Q: Which surface of the bacterial regulatory protein PhoP does this nanobody cover?
Target: MADEKILIIEDEKNIVELVKFNLEQEGFRVFAASRGDTGLEMALREKPALLILDLMLPEITGIEICKILRQNPKTKALPIVMLTAKGTEADKVLGLELGADDYITKPFSPRELVARVKSILRRSREKPEAELMRAGSLELDISKHELLLNNKKVGISAKEFQLLRALMGSHGRVLTREVLLEKVWGYDNSTNIATRTVDMHIGQLRKKLGKESGRIVTIKGVGYRFDND
Starting nanobody: QVQLQESGGGLVQAGGSLRLSCAASGNILSILLMGWYRQAPGKEREFVAGILRGGSTFYADSVKGRFTISRDNAKNTVYLQMNSLKPEDTAVYYCAVLAKTRSSGGRYKFYWGQGTQVTVSS

Structure prediction before any mutation:
């Protein structure tokens, strides 16, 4: 998180100084604007990793700024933490599709603000888990717990499903038999067990994958990988 | 109070072009954002394009590359050049400005035009 830029748009100088000091202690580069119009222009110019936005700015509301930023593809995904006053219609505003990623009610603790900023930045770098995974004629539906081959259901066991999910989700990285034991059968099974159970389930899974079975690649002496291409 | 006068709408064949304009008048101190929204029959109003006082432009994905927004700050006028028009572009187009006036109490407010019809025939 070093060198990540954070912009705060807040007209109260004491709040800006408090937020800036605490975030800079965590290694962030903090930029500040005391006016909403200047802050909106800075958000586009400086391209911050996160925006802290006071809802109640003198000349333009934080809600209006958020709406404008959500309309621009370059800032549509910009994480926004709103600073709200107690008793606002914050829930109504934040429930809209054009709302913020999080909010903090004033008065707030600096520790709470820093924790939320770090949490949001961590989540924004992570890809959402796909509900549907595809490779060639294979389609793995995570929510339905189903495997389709050429758009037809294929019966697989719960362990076969979890094994295929782990392999398809590794983005071509080799997973060792030990890692697969941990992911699919749990940690207690991985420390004292021969890897024969993994190999047996890979064999069963390959039989069920038909023409796509070659996507599961054995790395001799190491484990398995999945060829998503 | 801000008055918005839209012009340039009409009927055009698919693949054709139109140029919308919108002039803002009133006791205006500053216009931060000028833009266009549209509403097709039975649909919600959607953002089309916007331009900030400093020249930064915004476009909805559906119109990017085909539409160009510009503004003339001396005339308080925004333009939307619409090229390669498609039947799905058919809508009432609304001019919108985010402006501060003498009477707004020092606050920016959104002001909306009455709308101009754009119809693209296939």
């Amino acid at each position: 998180m070093a060198d990540e830029k954070i912009l705060i748009i807040e007209d109260e100088k004491n709040i800006v100084e408090l937020v800036k000091f605490n975030l800079e202690q965590e290694g962030f580069r903090v930029f500040a604007a005391s006016r909403g119009d200047t802050g909106l222009e800075m958000a586009l110019r400086e391209k911050p990793a996160l925006l802290i936005l006071d809802l109640m700015l003198p000349e333009i509301t934080g809600i209006e700024i958020c709406k404008i930023l959500r309309q621009n593809p370059k800032t549509k995904a910009l994480p926004i933490v709103m600073l709200t006053a107690k008793g606002t219609e914050a829930d109504k505003v934040l429930g809209l599709e054009l709302g913020a990623d999080d909010y903090i009610t004033k008065p707030f603790s600096p520790r709470e603000l820093v924790a939320r900023v770090k949490s949001i930045l961590r989540r924004s770098r992570e890809k959402p888990e796909a509900e549907l995974m595809r490779a060639g004629s294979l389609e793995l539906d995570i929510s339905k717990h189903e495997l389709l081959l050429n758009n037809k259901k294929v019966g697989i066991s719960a362990k076969e499903f979890q094994l295929l999910r782990a392999l398809m989700g590794s983005h071509g990285r080799v997973l060792t038999r030990e890692v697969l034991l941990e992911k699919v059968w749990g940690y207690d099974n991985s420390t004292n067990i021969a890897t024969r159970t993994v190999d047996m389930h890979i064999g069963q899974l390959r039989k069920k994958l038909g023409k796509e079975s070659g996507r599961i690649v054995t790395i001799k002496g190491v484990g398995y990988r999945f060829d998503n291409d | 109070q801000v008055q918005l006068q839209e012009s340039g709408g009409g009927l055009v064949q698919a693949g054709g072009s139109l140029r919308l304009s919108c002039a803002a008048s009133g006791n205006i101190l500053s216009i931060l954002l000028m833009g266009w929204y549209r509403q097709a029959p039975g649909k919600e109003r959607e953002f089309v394009a916007g331009i900030l006082r400093g020249g930064s432009t915004f476009y909805a994905d559906s119109v990017k590359g085909r539409f160009t927004i510009s503004r003339d700050n001396a005339k308080n006028t925004v333009y939307l050049q619409m090229n390669s028009l498609k039947p799905e572009d058919t809508a009432v187009y609304y001019c919108a400005v985010l402006a501060k006036t003498r009477s707004s109490g020092g606050r920016y407010k959104f002001y909306w035009g009455q709308g101009t019809q754009v119809t693209v025939s296939s």

A: It covers a patch of helices and loops that mixes acidic side chains (Asp37, Glu41, Glu59, Glu64) with hydrophobic ones (Leu40, Leu44, Ile60, Ile68), along with Gln71 and Asn72. Numbering is sequential along each chain, with no antibody scheme. Every structure and binding outcome discussed here is computed, not measured.

Q: The binder's Leu52, in CDR2, rests against the target's Leu40 and Leu44. How does Leu52Ile change affinity?

A: It probably raises it, and this mutant becomes the working design. Ile52 packs against Glu41 and Leu44, while the binder's Leu32 picks up Leu40. Isoleucine is still hydrophobic but branches nearer the backbone, which may let its neighbors settle better.

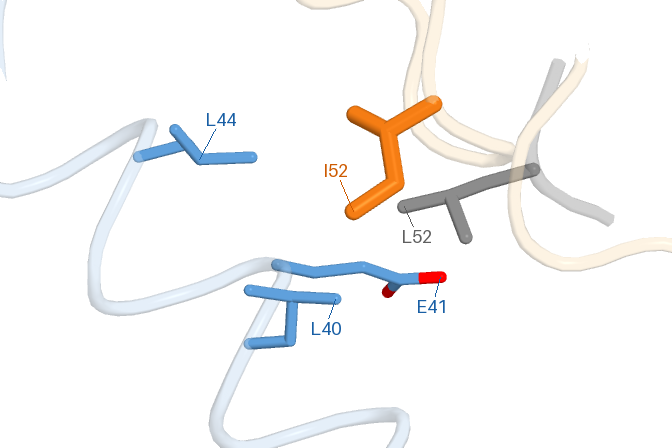
Leu52Ile beside the target's Leu40, Glu41 and Leu44, with the old side chain gray, the new one orange and target residues blue. Only one of the repeated predictions is pictured each time, with dashes for its possible hydrogen bonds; the discussion ignores those that don't recur across predictions.

Q: In CDR2, Gly54 grazes the target's Glu41 and Tyr59 grazes its Pro73. How would you classify Gly54Asn with Tyr59Gly?

A: As affinity-enhancing in the prediction, so both carry forward. Asn54 packs against Glu41 and makes a backbone hydrogen bond to it, while Gly59 stays peripheral. That bond may help, but the pair's effects cannot be separated.

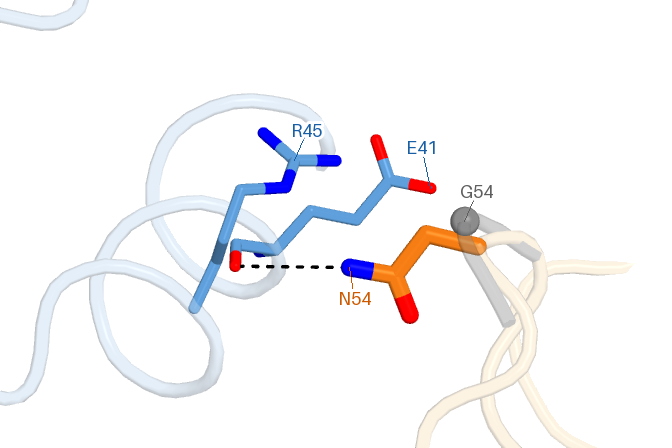
Gly54Asn with the target's Glu41 and Arg45.

Q: CDR2's Arg53 forms salt bridges with the target's Asp37 and Glu41. CDR3's Tyr108 lies against Asp37, Glu59 and Ile60, hydrogen-bonding to the first two. Would Arg53His with Tyr108Gly help or hurt?

A: It is predicted to hurt badly, leaving no reliable binding arrangement. Histidine is shorter and mostly uncharged, and glycine removes the aromatic ring, so either loss could be responsible.

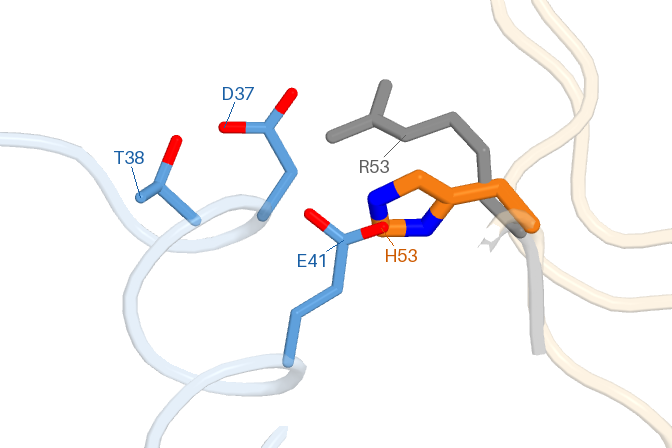
Arg53His overlaid on the working design's pose, with the target's Asp37, Thr38 and Glu41.

Q: The binder's Ile52 now leans on the target's Leu44. Should Ile52Asn be avoided?

A: Yes, predicted binding drops sharply, and the nanobody has no convincing placement. A polar amide probably makes a poor partner for this hydrophobic spot.

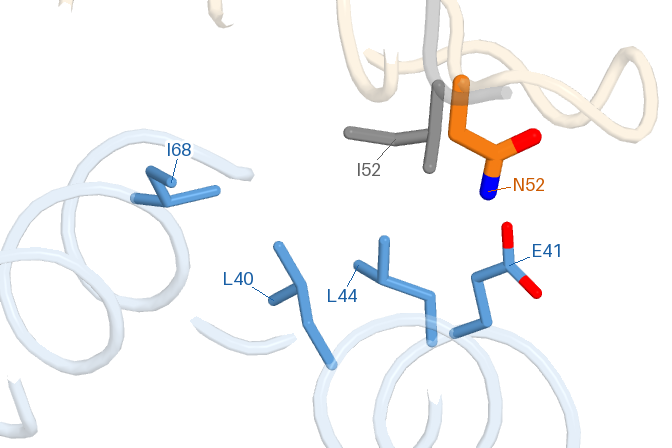
Ile52Asn among the target's Leu40, Glu41, Leu44 and Ile68.

Q: At that same contact with Leu44, is Ile52Tyr tolerated without loss of affinity?

A: No, modelled affinity falls. Tyr52 reaches the target's Leu44 and Ile68 and hydrogen-bonds to Asn72. However, the binder's Phe47 leaves Gln71, and its Asn54 loses the bond to Glu41. The larger ring seems to gain contacts at its neighbors' expense.

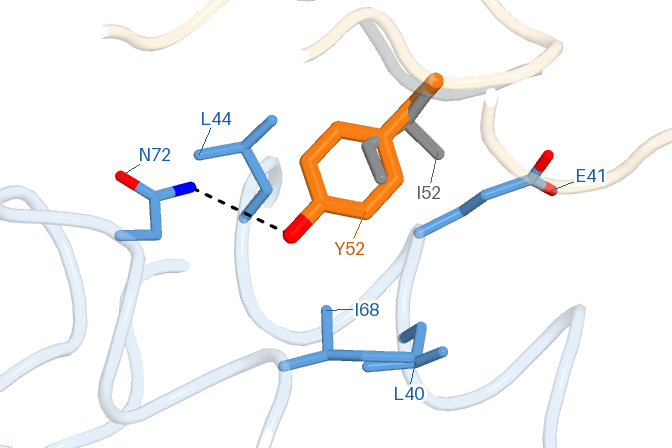
Ile52Tyr with the target's Leu40, Glu41, Leu44, Ile68 and Asn72.

Q: CDR1's Leu32 sits against the target's Asp37 and Leu40, and CDR3's Phe110 just brushes Glu64. What do Leu32Phe and Phe110Tyr together do to affinity?

A: They probably lower it greatly, and no dependable complex emerges. A ring at position 32 might crowd the interface, though this mutant alone cannot assign blame.

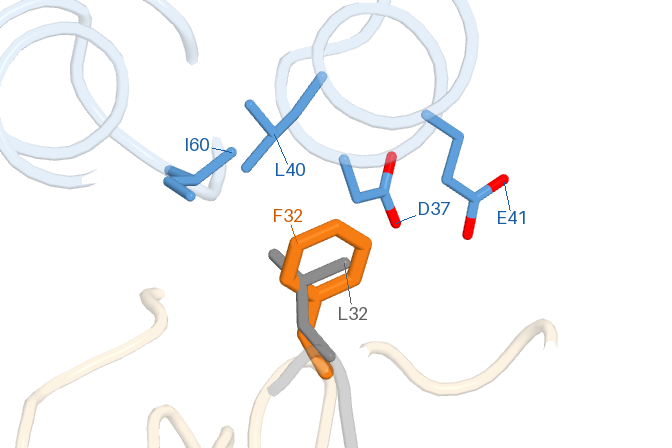
Leu32Phe near the target's Asp37, Leu40, Glu41 and Ile60.

Q: Ser56, in CDR2, makes only glancing contact with the target's Leu44. Is Ser56Trp enhancing, reducing or neutral?

A: Strongly affinity-reducing, by prediction. Trp56 packs against the target's Leu44 and Arg45, but the binder's Asn54 loses its hydrogen bond to Glu41. Accommodating so much bulk may displace the loop.

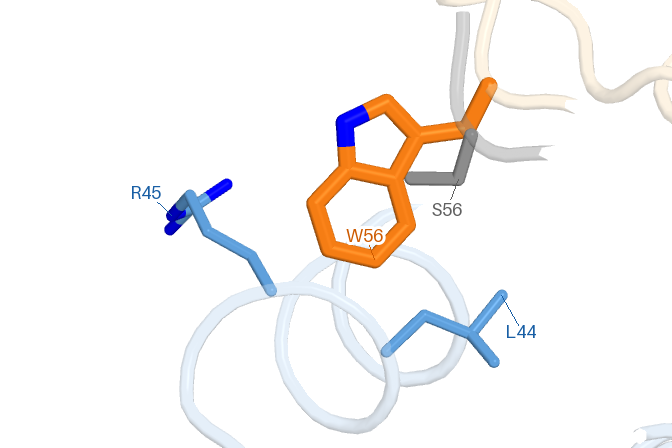
Ser56Trp beside the target's Leu44 and Arg45.

Q: CDR3's Gly106 hardly meets the target's Glu59. Would Gly106Glu help or hurt the interaction?

A: It is expected to hurt a great deal. The new carboxylate lies near that of Glu59, so repulsion is plausible. Losing glycine's backbone flexibility could also matter.

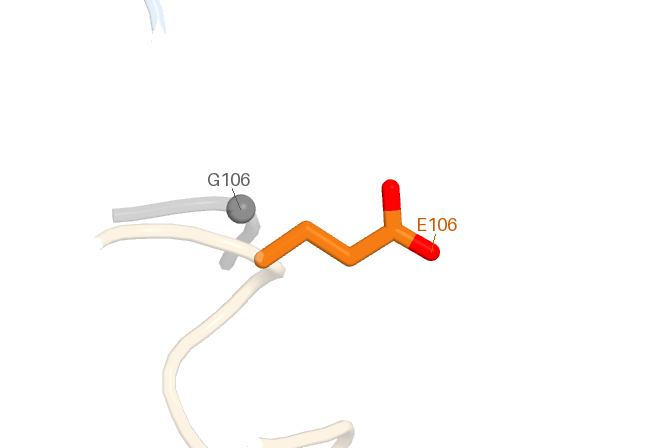
Gly106Glu with the old binder overlaid on the new pose, and no target residue near enough to draw.

Q: Leu98, in CDR3, only skims the target's Ile60 and Ile68. Is Leu98Ala one to avoid?

A: Yes, computed binding is far weaker, with no trustworthy pose. Such light contacts hardly explain that. Leucine may fill space between the chains or support CDR3's shape.

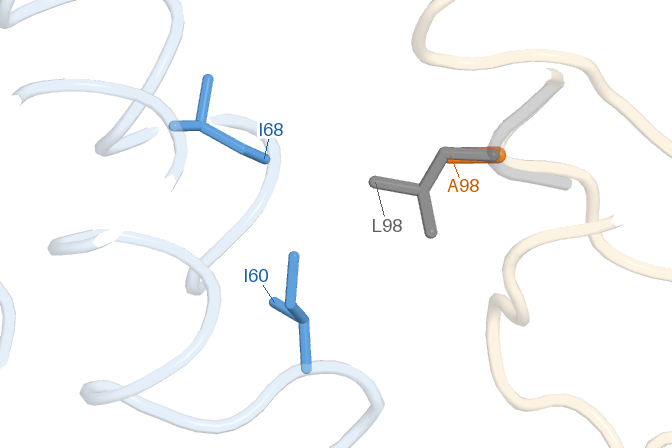
Leu98Ala overlaid on the working design's pose, with the target's Ile60 and Ile68.

Q: CDR3's Arg107 has just a faint contact with the target's Glu59 in the working design. Is Arg107His tolerated?

A: No, much of the predicted affinity is lost, even though His107 packs against Glu59. The contacts don't account for this, but arginine's positive charge may attract the acidic surface from a distance.

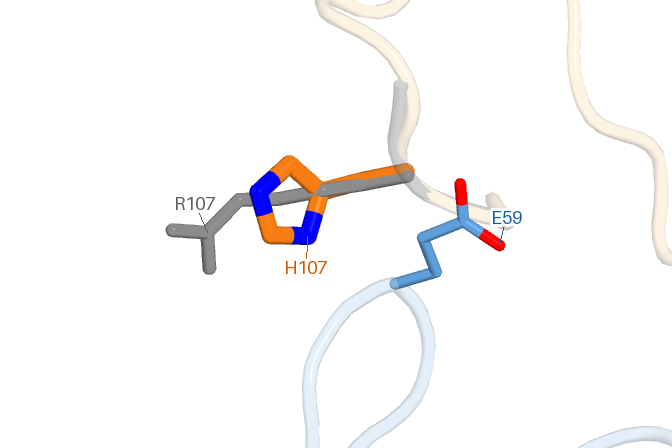
Arg107His next to the target's Glu59.

Q: The binder's Arg53 pairs with the target's Asp37 and Glu41. How does Arg53Asn alone change affinity?

A: It probably lowers it steeply, and the model finds no secure fit. Short, neutral asparagine cannot replace either salt bridge, which suggests that arginine's charge and reach matter.

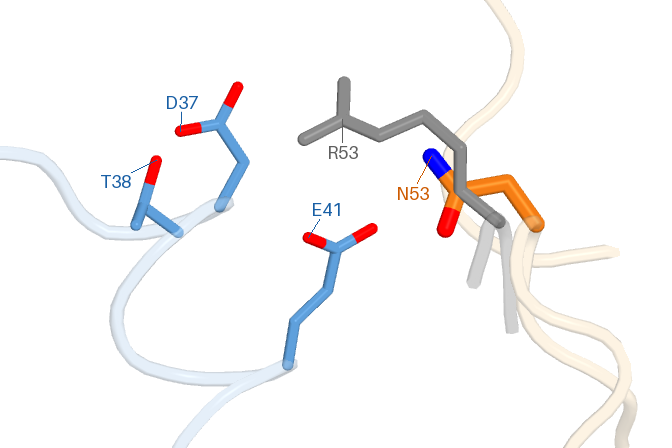
Arg53Asn with the target's Asp37, Thr38 and Glu41.

Q: Back at the binder's Gly106, on the fringe of the target's Glu59, how would you classify Gly106Arg?

A: As affinity-reducing in the model, though less so than glutamate. Arg106 only grazes Glu59, while the neighboring Arg107 packs against it. Since both charges fare worse, the loop probably prefers glycine's small size or flexibility.

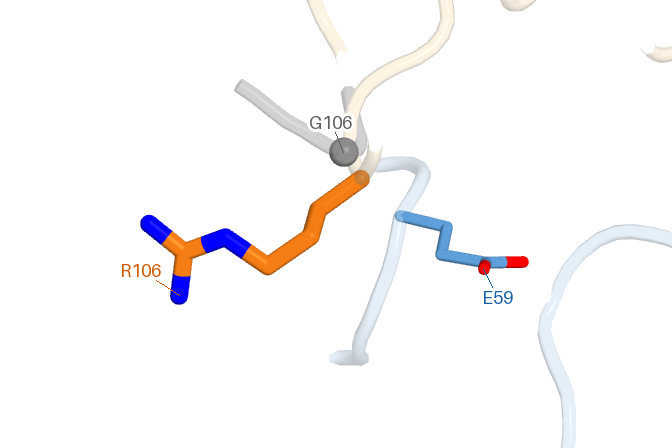
Gly106Arg with the old binder overlaid on the new pose, beside the target's Glu59.

Q: The binder's Phe110 lightly contacts the target's Glu64. Would Phe110Tyr by itself help or hurt?

A: It is predicted to help greatly, and it joins the working design. Tyr110 packs against Glu64 and hydrogen-bonds to it, the added hydroxyl apparently giving that carboxylate a partner. This points to Leu32Phe as the likely problem in the earlier pair.

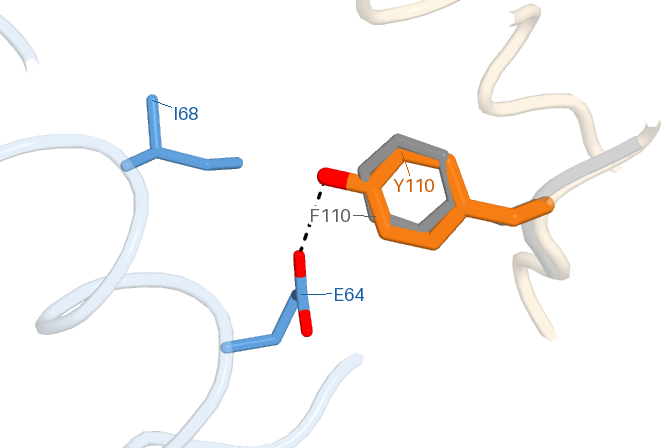
Phe110Tyr with the old binder overlaid on the new pose, near the target's Glu64 and Ile68.

Q: The binder's Arg53 still bridges the target's Asp37 and Glu41. Should Arg53Phe be avoided?

A: Yes, expected binding drops heavily. Phe53 packs against both acids but forms no salt bridges, and the binder's Tyr110 loses its bond to Glu64. Packing alone seems unable to replace the charge.

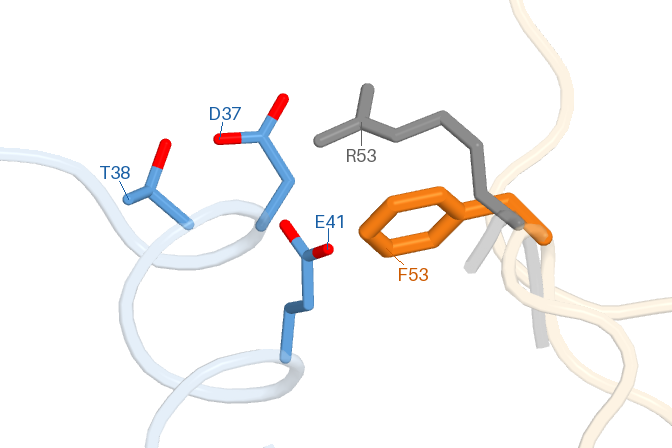
Arg53Phe with the target's Asp37, Thr38 and Glu41.

Q: The binder's Leu98 now brushes the target's Ile60, Glu64 and Ile68. Is Leu98Gly tolerated?

A: No, predicted affinity falls a long way, and no credible pose remains. As with alanine, removing the hydrophobic bulk may leave a gap or loosen CDR3.

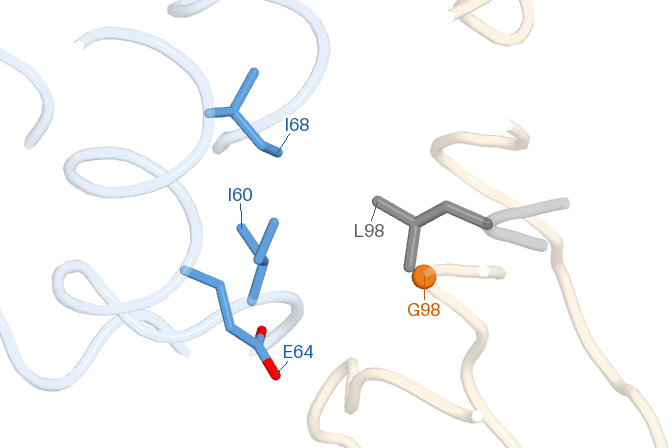
Leu98Gly with the target's Ile60, Glu64 and Ile68.

Q: Which design comes out best overall?

A: The one carrying Leu52Ile, Gly54Asn, Tyr59Gly and Phe110Tyr. It is predicted to bind far better than the start, with a confidently modelled interface.
Final nanobody: QVQLQESGGGLVQAGGSLRLSCAASGNILSILLMGWYRQAPGKEREFVAGIIRNGSTFGADSVKGRFTISRDNAKNTVYLQMNSLKPEDTAVYYCAVLAKTRSSGGRYKYYWGQGTQVTVSS

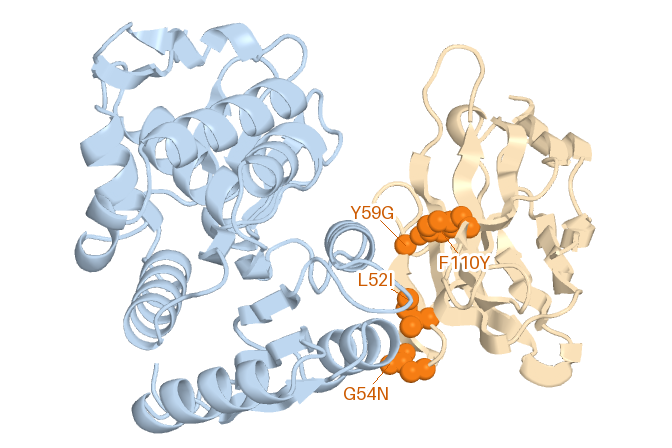
The whole final complex, with the target pale blue, the binder pale orange and side chains that differ from the start as orange spheres.

Q: What does this target want from a binder?

A: The predictions favor positive charges and hydrogen-bond donors facing its acids. The binder's Arg53 pairs with Asp37 and Glu41, and its Tyr110 bonds to Glu64. Its Asn54 meets Glu41, Lys100 pairs with Glu59, and Tyr108 spans Asp37, Glu59 and Ile60, though none of these three is tested alone.

Against the target's hydrophobic residues, the predictions favor medium-sized aliphatic side chains: Ile52 on Leu44, Leu32 on Leu40, and Leu98 near Ile60 and Ile68. The binder's untested Leu33 also meets Ile68, while Tyr37, Phe47 and Phe58 gather around the target's Gln71.

In the binder, the predictions argue against replacing Arg53, Gly106 or Arg107, shrinking Leu98, or putting a polar amide at 52. They also disfavor bulky rings at 52, 56 and probably 32, even where a ring adds contacts.